The target is bL21, a protein of the large ribosomal subunit, here from Actinomycetota.

Target sequence: MYAVIATGGKQVRVAEGQQVHVELLGLEQGASVDFTPVLVVDGDTVLATPTQLAGSKVSGRIVGSAAGPKINGFTYKRRTNQRRRYGHRQHYQVVEITSIAKG

Starting nanobody: EVQLVESGGGLVQPGGSLTLSCAASGFTVDEYRMAWYRQAPGKKRELVAGIEPDGIKAYMDSVKGRFTISRDNAKNSVYLQMNSLRAEDTAVYYCARNRRDEYWGYIESLSWGQGTLVTVSS

This is the structural model for those sequences.
Amino acid sequence: MYAVIATGGKQVRVAEGQQVHVELLGLEQGASVDFTPVLVVDGDTVLATPTQLAGSKVSGRIVGSAAGPKINGFTYKRRTNQRRRYGHRQHYQVVEITSIAKG
Amino acid sequence: EVQLVESGGGLVQPGGSLTLSCAASGFTVDEYRMAWYRQAPGKKRELVAGIEPDGIKAYMDSVKGRFTISRDNAKNSVYLQMNSLRAEDTAVYYCARNRRDEYWGYIESLSWGQGTLVTVSS
């Protein structure tokens, strides 16, 4: 059985035990994450409409974090003596899928 | 302009339930990360639960299974269902809007409501 979830503007196929990267949710390791699937496939059974997917849930747990590529930027603001911090790293949280439940 | 109005707080016994509401105006709740924070006396404000524009929900470990965040896009509102309340849940609860579109950790971009007090006392 697998599901498709939407995260970060993309659709991702997931199965139980798989890890996915999601945008930083601001919560610590051990925190629970719930996704609403847009598709669930269980053998020959396909749930794809809102009515079929009602009550379906993809559950996970934050198991770690990952840093993405560091993003450096420069602004032309020096004439106003304004300072802006550029040079941040995109942060993702790693979520392990713990269950996929059909409605 | 941008307003967030929390309600639903009150006094409740341990094991009880409350539903907090956050009515938003000046923006659409499904376009932003919406979250509930809480602050107990003498403690730092902490993130309790969040809901992303795409519907991803996340919860701090101590409220897992007890609290549920949701939103109603038609009413432009966000909710926190709190069950099995404990004394440690006593705090002022704040609804917050986060900007999701540019920078992680940009706390300065948060918009806050006035808060609603939840007291859990035997």

The site combines target strands, including S32 to F35, with loops around E23 to L27 and R89 to Q90. Residues are numbered sequentially along each chain, not by an antibody scheme. All structures and binding changes here are computed rather than measured. Each step makes replacements in the parent, the best binder so far.

## Step 1: A58D+R100W

In the binder, CDR2's A58 rests on target L25, and CDR3's R100 grazes target E23. With A58D+R100W in place, predicted binding is weaker than for the parent, which stays. No reliable pose emerges. A charge beside leucine or a lost arginine near glutamate could each be responsible.

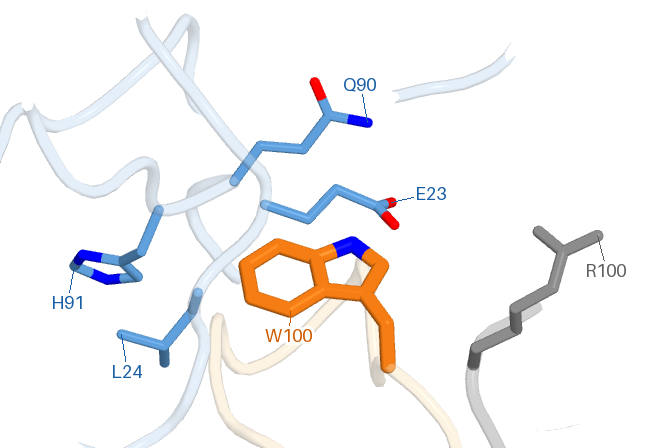
R100W overlaid on the parent's pose near target E23, L24, Q90 and H91, with the old side chain gray, the new orange and target residues blue. Throughout, dashed lines are the polar contacts of just the one model drawn; some don't hold up in repeat predictions, and the text doesn't count them.

## Step 2: E52Y+I56W

In CDR2, E52 lies against target L25, and I56 against target T7 and F35. With E52Y+I56W installed, the binder is expected to be inferior, so the pair is dropped. The complex becomes uncertain; two large rings may crowd this patch.

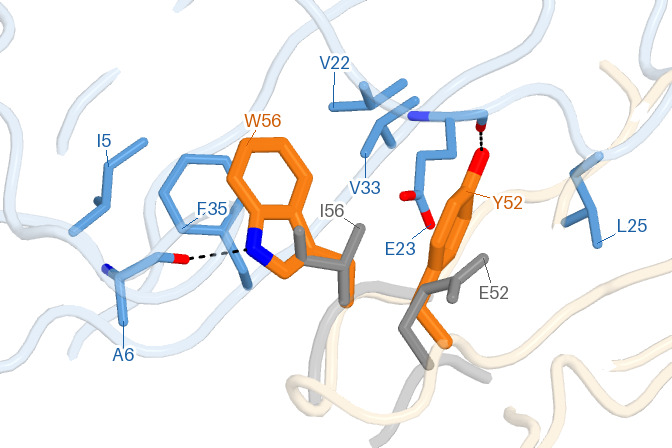
E52Y and I56W near target A6, L25, V33 and F35.

## Step 3: Y59D

Y59 in CDR2 shares a backbone hydrogen bond with target S32. The predicted binding call for Y59D is a loss, and tyrosine stays. The variant cannot be placed reliably. Aspartate is a poor strand former and may unsettle the backbone pairing.

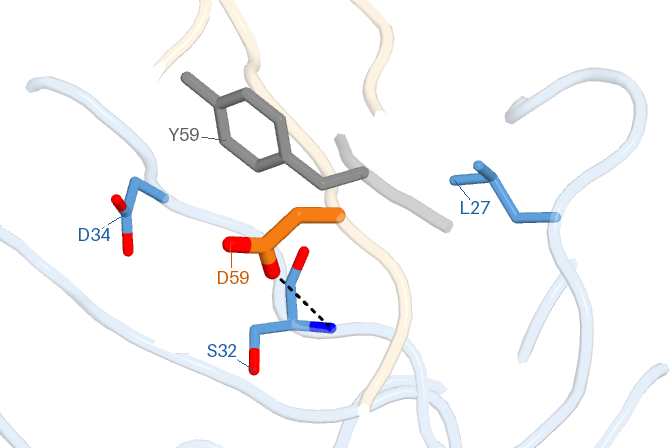
Y59D beside target L27, S32 and D34.

## Step 4: D54K

D54 in CDR2 brushes target A6, T7 and G8. With D54K in place, modelled binding is weaker, so the parent stands. No dependable pose explains this, though a long, positive side chain may suit this turn poorly.

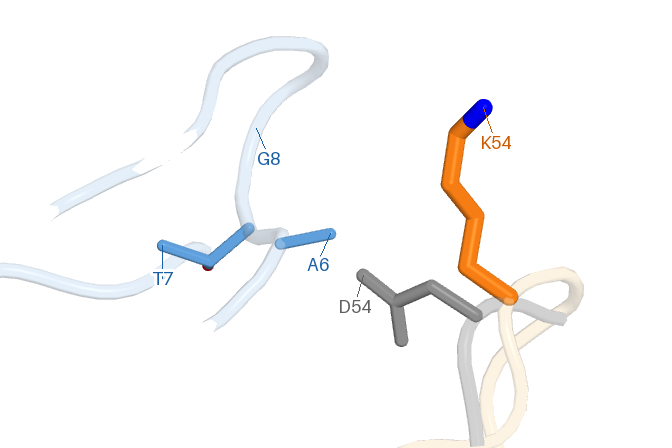
D54K beside target A6, T7 and G8.

## Step 5: G55L+W104D

G55 in CDR2 skims target D34, while W104 in CDR3 leans on target H91. With G55L+W104D installed, the binder is predicted to be superior and becomes the parent.

L55 lightly meets target D34 and T36, and D104 only grazes target H91. In the framework, D61 loses its salt bridge to target R61, but K64 also escapes that residue's like charge. These contacts do not clearly explain the gain.

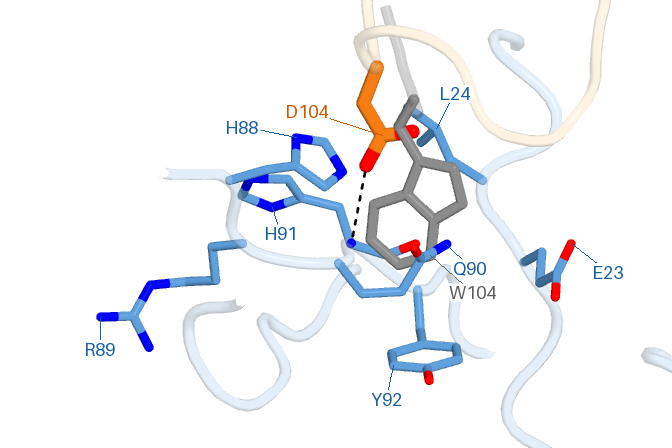
W104D near target L24, R89, Q90 and H91.

## Step 6: R33F+A58I

R33 in CDR1 starts out hydrogen-bonded to the target L24 backbone, and A58 now sits lightly among target L25, L27, S32 and V33. The computed call for R33F+A58I is a large loss, and neither is kept. There is no trustworthy pose, but phenylalanine cannot supply arginine's hydrogen bond, and isoleucine may be too bulky.

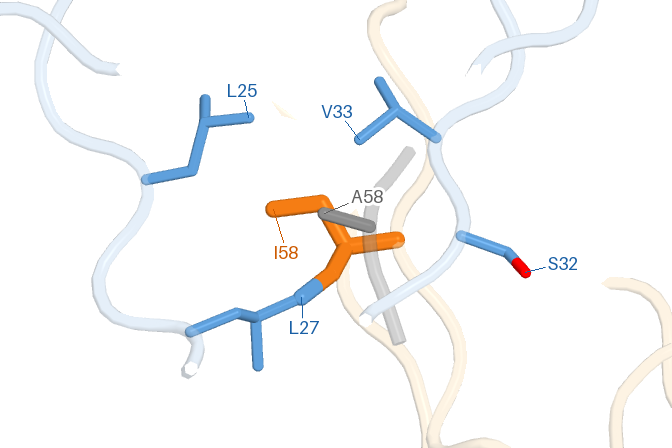
A58I among target L25, L27, S32 and V33.

## Step 7: A58F

A58, with those same light contacts, now changes alone. With A58F in place, predicted binding is weaker than for the parent, so alanine remains. The ring reaches target L24, L27 and V33, but the binder shifts and its framework L47 leaves target G26. Making room for the ring probably costs more than its contacts return.

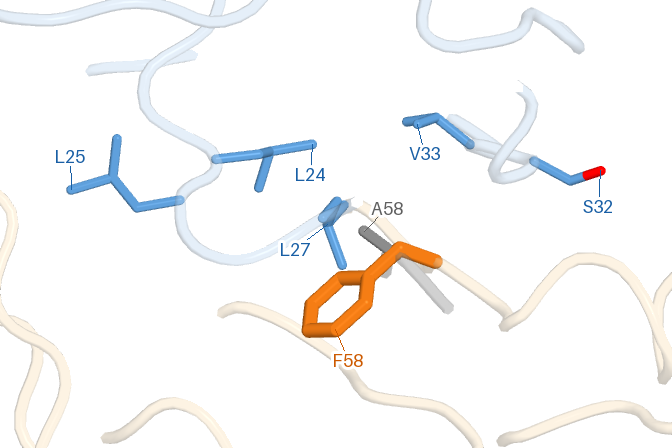
A58F among target L24, L25, L27 and V33.

## Step 8: I56T+Y103F

I56 contacts target T7 and F35, while Y103 in CDR3 brushes target Y86 and H88. With I56T+Y103F installed, the binder is expected to be superior, and both carry forward.

T56 retains target F35, F103 skims target R85 and H88, and binder I107 settles onto target L25. That added hydrophobic contact may help, though neither replacement can be credited alone.

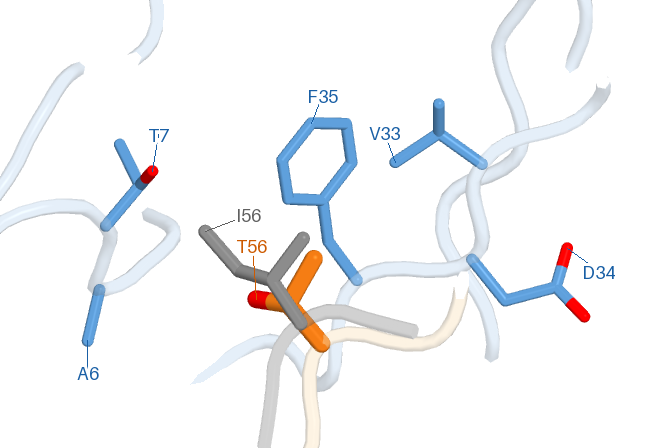
I56T near target T7, D34 and F35.

## Step 9: Y106S

Y106 in CDR3 makes only glancing contact with target L24. The predicted call for Y106S is a gain, giving a new parent. Serine keeps that light touch, and binder D104 gains a backbone hydrogen bond with target H91. A smaller side chain may let CDR3 lie better against that strand.

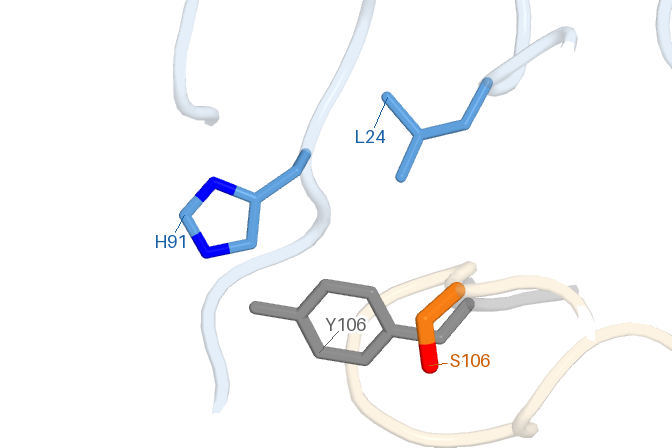
Y106S near target L24 and H91.

## Step 10: R33W+T56I+N98E

R33 now hydrogen-bonds to the target L25 backbone, T56 rests on target F35, and CDR3's N98 has no lasting contact. With R33W+T56I+N98E in place, modelled binding is far weaker, and the parent stays. No credible pose results. Losing arginine's hydrogen bond is a plausible cause, but this step cannot separate the three.

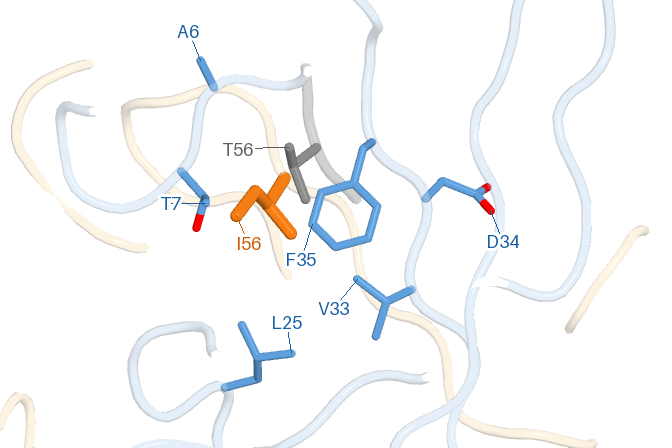
T56I near target T7, L25 and F35.

## Step 11: G105K+I107T

In CDR3, G105 grazes target L24 and Q90, and I107 presses on target L25. With G105K+I107T installed, the binder is predicted to be far inferior and is set aside.

K105 lies against target L24, but T107 holds no contact. Binder A58 leaves target L25, binder R100 stops resting on target E23, and binder R33 moves its hydrogen bond to target L24. Disturbed packing around target L25 likely contributes.

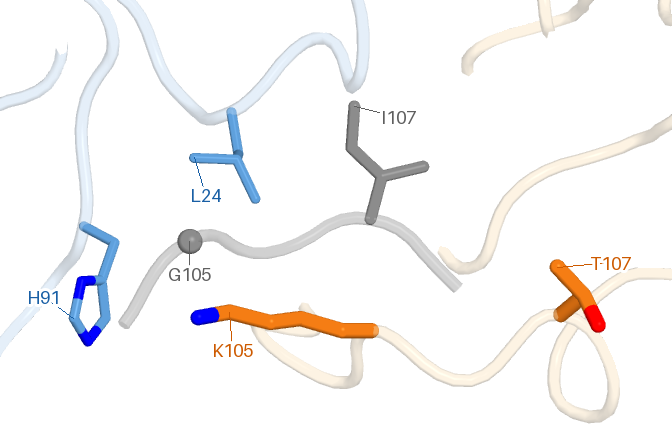
G105K and I107T near target L24 and H91, with the parent overlaid on the new pose.

## Step 12: R33W

R33, bonded to the target L25 backbone, now changes alone. The computed call for R33W is a large loss, so arginine stays. The pose is again unresolved. This replacement could by itself account for step 10, probably because a rigid indole cannot reach the backbone as flexible arginine does.

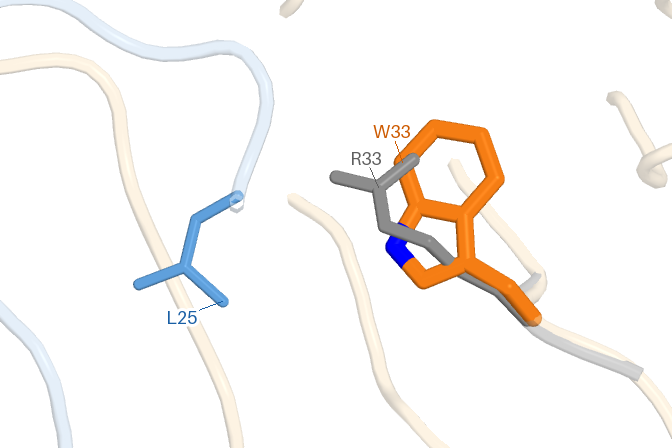
R33W overlaid on the parent's pose beside target L25.

## Step 13: R33I+D54E+G105Y

R33 and D54 hydrogen-bond to the target backbone at L25 and G8 respectively, and G105 skims target L24 and Q90. With R33I+D54E+G105Y in place, predicted binding is far weaker, and none is kept.

The pose moves: I33 meets target L24, E54 bonds to the target G9 backbone, and Y105 lies on target L25 and H91. The new contacts apparently cannot offset the lost bonds from binder R33 and R100 to the target loop.

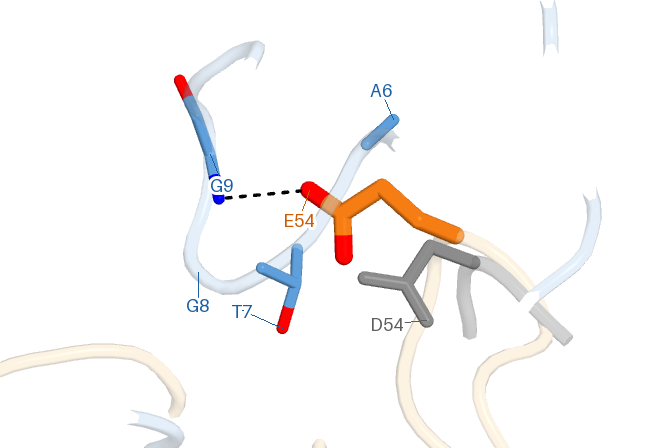
D54E beside target A6, T7, G8 and G9.

## Step 14: T56I+N98E+F103K

T56 sits on target F35, N98 has no stable partner, and F103 leans on target H88. With T56I+N98E+F103K installed, the binder is expected to be superior and becomes the parent.

I56 spans target T7 and F35, E98 stays unengaged, and the K103 backbone bonds to target Q90. Binder E52 also regains target L25. Fuller packing and the added bond may both help. Two of these replacements appeared in step 10, so a losing combination need not condemn every member.

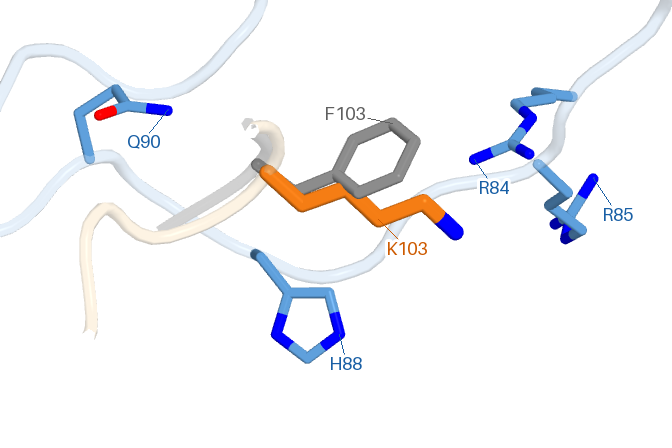
F103K near target R84, R85, H88 and Q90.

## Step 15: R33I+E52Y+K103L

R33 bonds to target L25, E52 rests against it, and the K103 backbone bonds to target Q90. The predicted call for R33I+E52Y+K103L is essentially no change, so the parent stands.

I33 disengages and L103 only brushes target I71 and Q90, but Y52 both contacts target L25 and hydrogen-bonds to its backbone. Tyrosine may be taking over arginine's role.

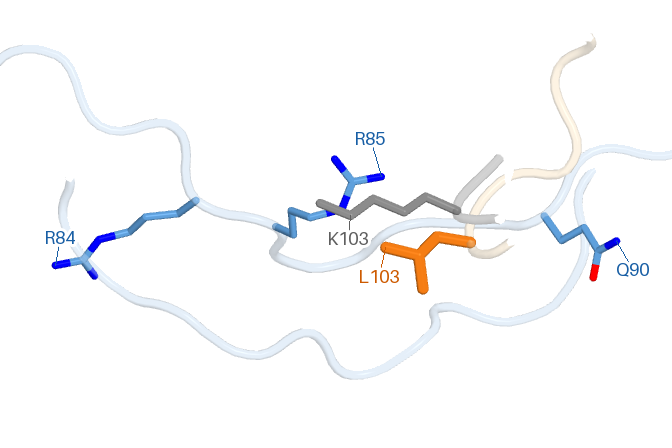
K103L near target R84, R85 and Q90.

## Step 16: I56Y+D104T

I56 covers target T7 and F35, while D104 lightly meets target L24 and R89 to H91. With I56Y+D104T in place, modelled binding is far weaker, and both are dropped. Y56 adds target L25 to those contacts, and T104 still grazes target L24 and H91. The contacts do not explain so large a loss; crowding or the missing charge might.

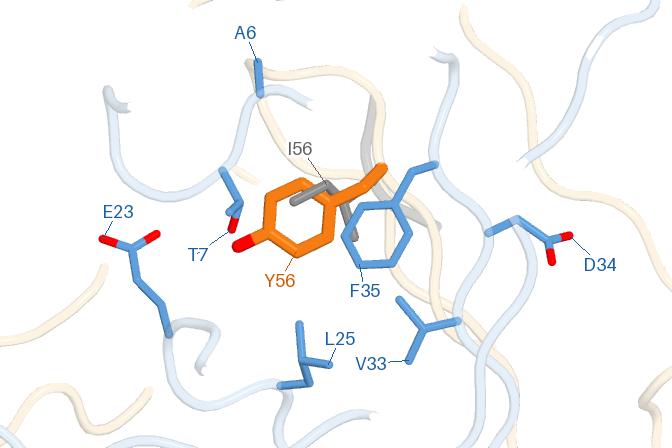
I56Y near target T7, L25 and F35.

## Step 17: E102S

E102 in CDR3 hydrogen-bonds through its backbone to target Q90. With E102S installed, the binder is predicted to be about equivalent, and the parent is retained. Serine makes the same bond, suggesting that the side chain matters little.

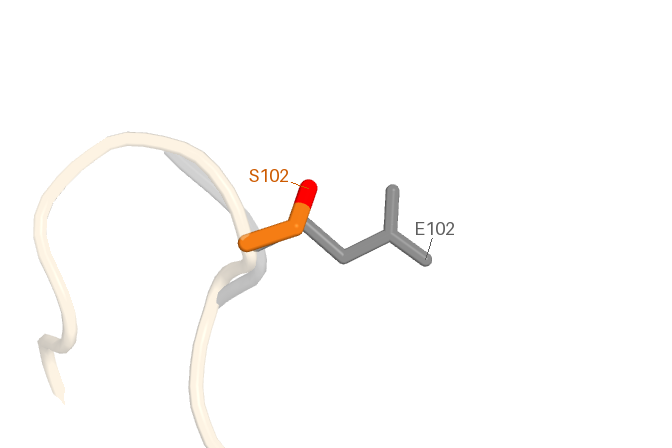
E102S, with no target residue near enough to draw.

## Step 18: I56T+K103Y

I56 touches target T7 and F35, and the K103 backbone bonds to target Q90. The computed call for I56T+K103Y is no appreciable change, leaving the parent in place. T56 keeps only target F35, and binder E52 leaves target L25, while Y103 rests on and hydrogen-bonds to target R85. These changes may roughly cancel.

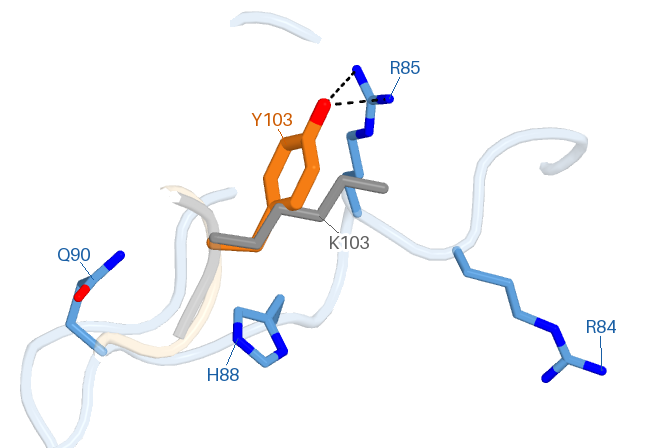
K103Y near target R84, R85, H88 and Q90.

## What the target wants

The best design comes from step 14 and carries G55L+N98E+Y103K+W104D+Y106S relative to the start, with position 56 back at isoleucine. Its interface is confidently modelled, and its predicted binding is far better than the starting nanobody's.

Final sequence: EVQLVESGGGLVQPGGSLTLSCAASGFTVDEYRMAWYRQAPGKKRELVAGIEPDLIKAYMDSVKGRFTISRDNAKNSVYLQMNSLRAEDTAVYYCARERRDEKDGSIESLSWGQGTLVTVSS

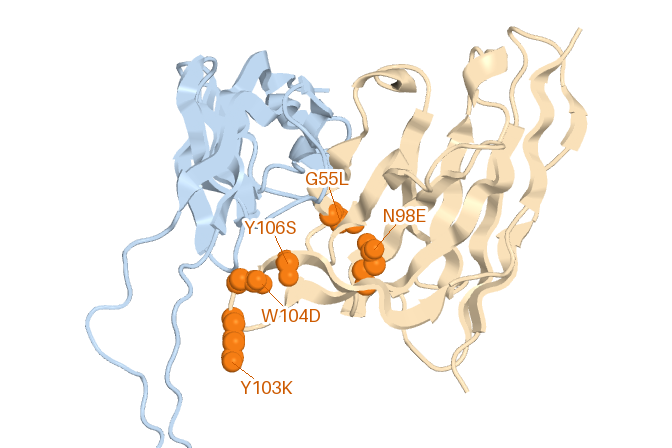
The final complex, with the target pale blue, the binder pale orange and side chains that differ from the start as orange spheres.

The predictions favor a binder that surrounds target L25 with E52, a small A58 and a hydrophobic I107, while hydrogen-bonding to that loop's backbone. Binder R33 supplies one such bond, and binder R100 adds another plus a salt bridge to target E23. Removing R33 is tolerated only in the variant where binder Y52 makes the bond instead.

In CDR2, the predictions favor keeping K57 and Y59 paired with the target backbone at D34 and S32, and a modest, branched isoleucine or threonine at 56 against target F35. In CDR3, they favor a small serine at 106, while 102 and 103 reach target Q90 through their backbones and appear to accept varied side chains.

They disfavor aromatic rings at binder positions 33 and 58, lysine at 54 and aspartate at 59. Rings at 56 and bulk at 105 also look risky, though both appear only alongside other replacements.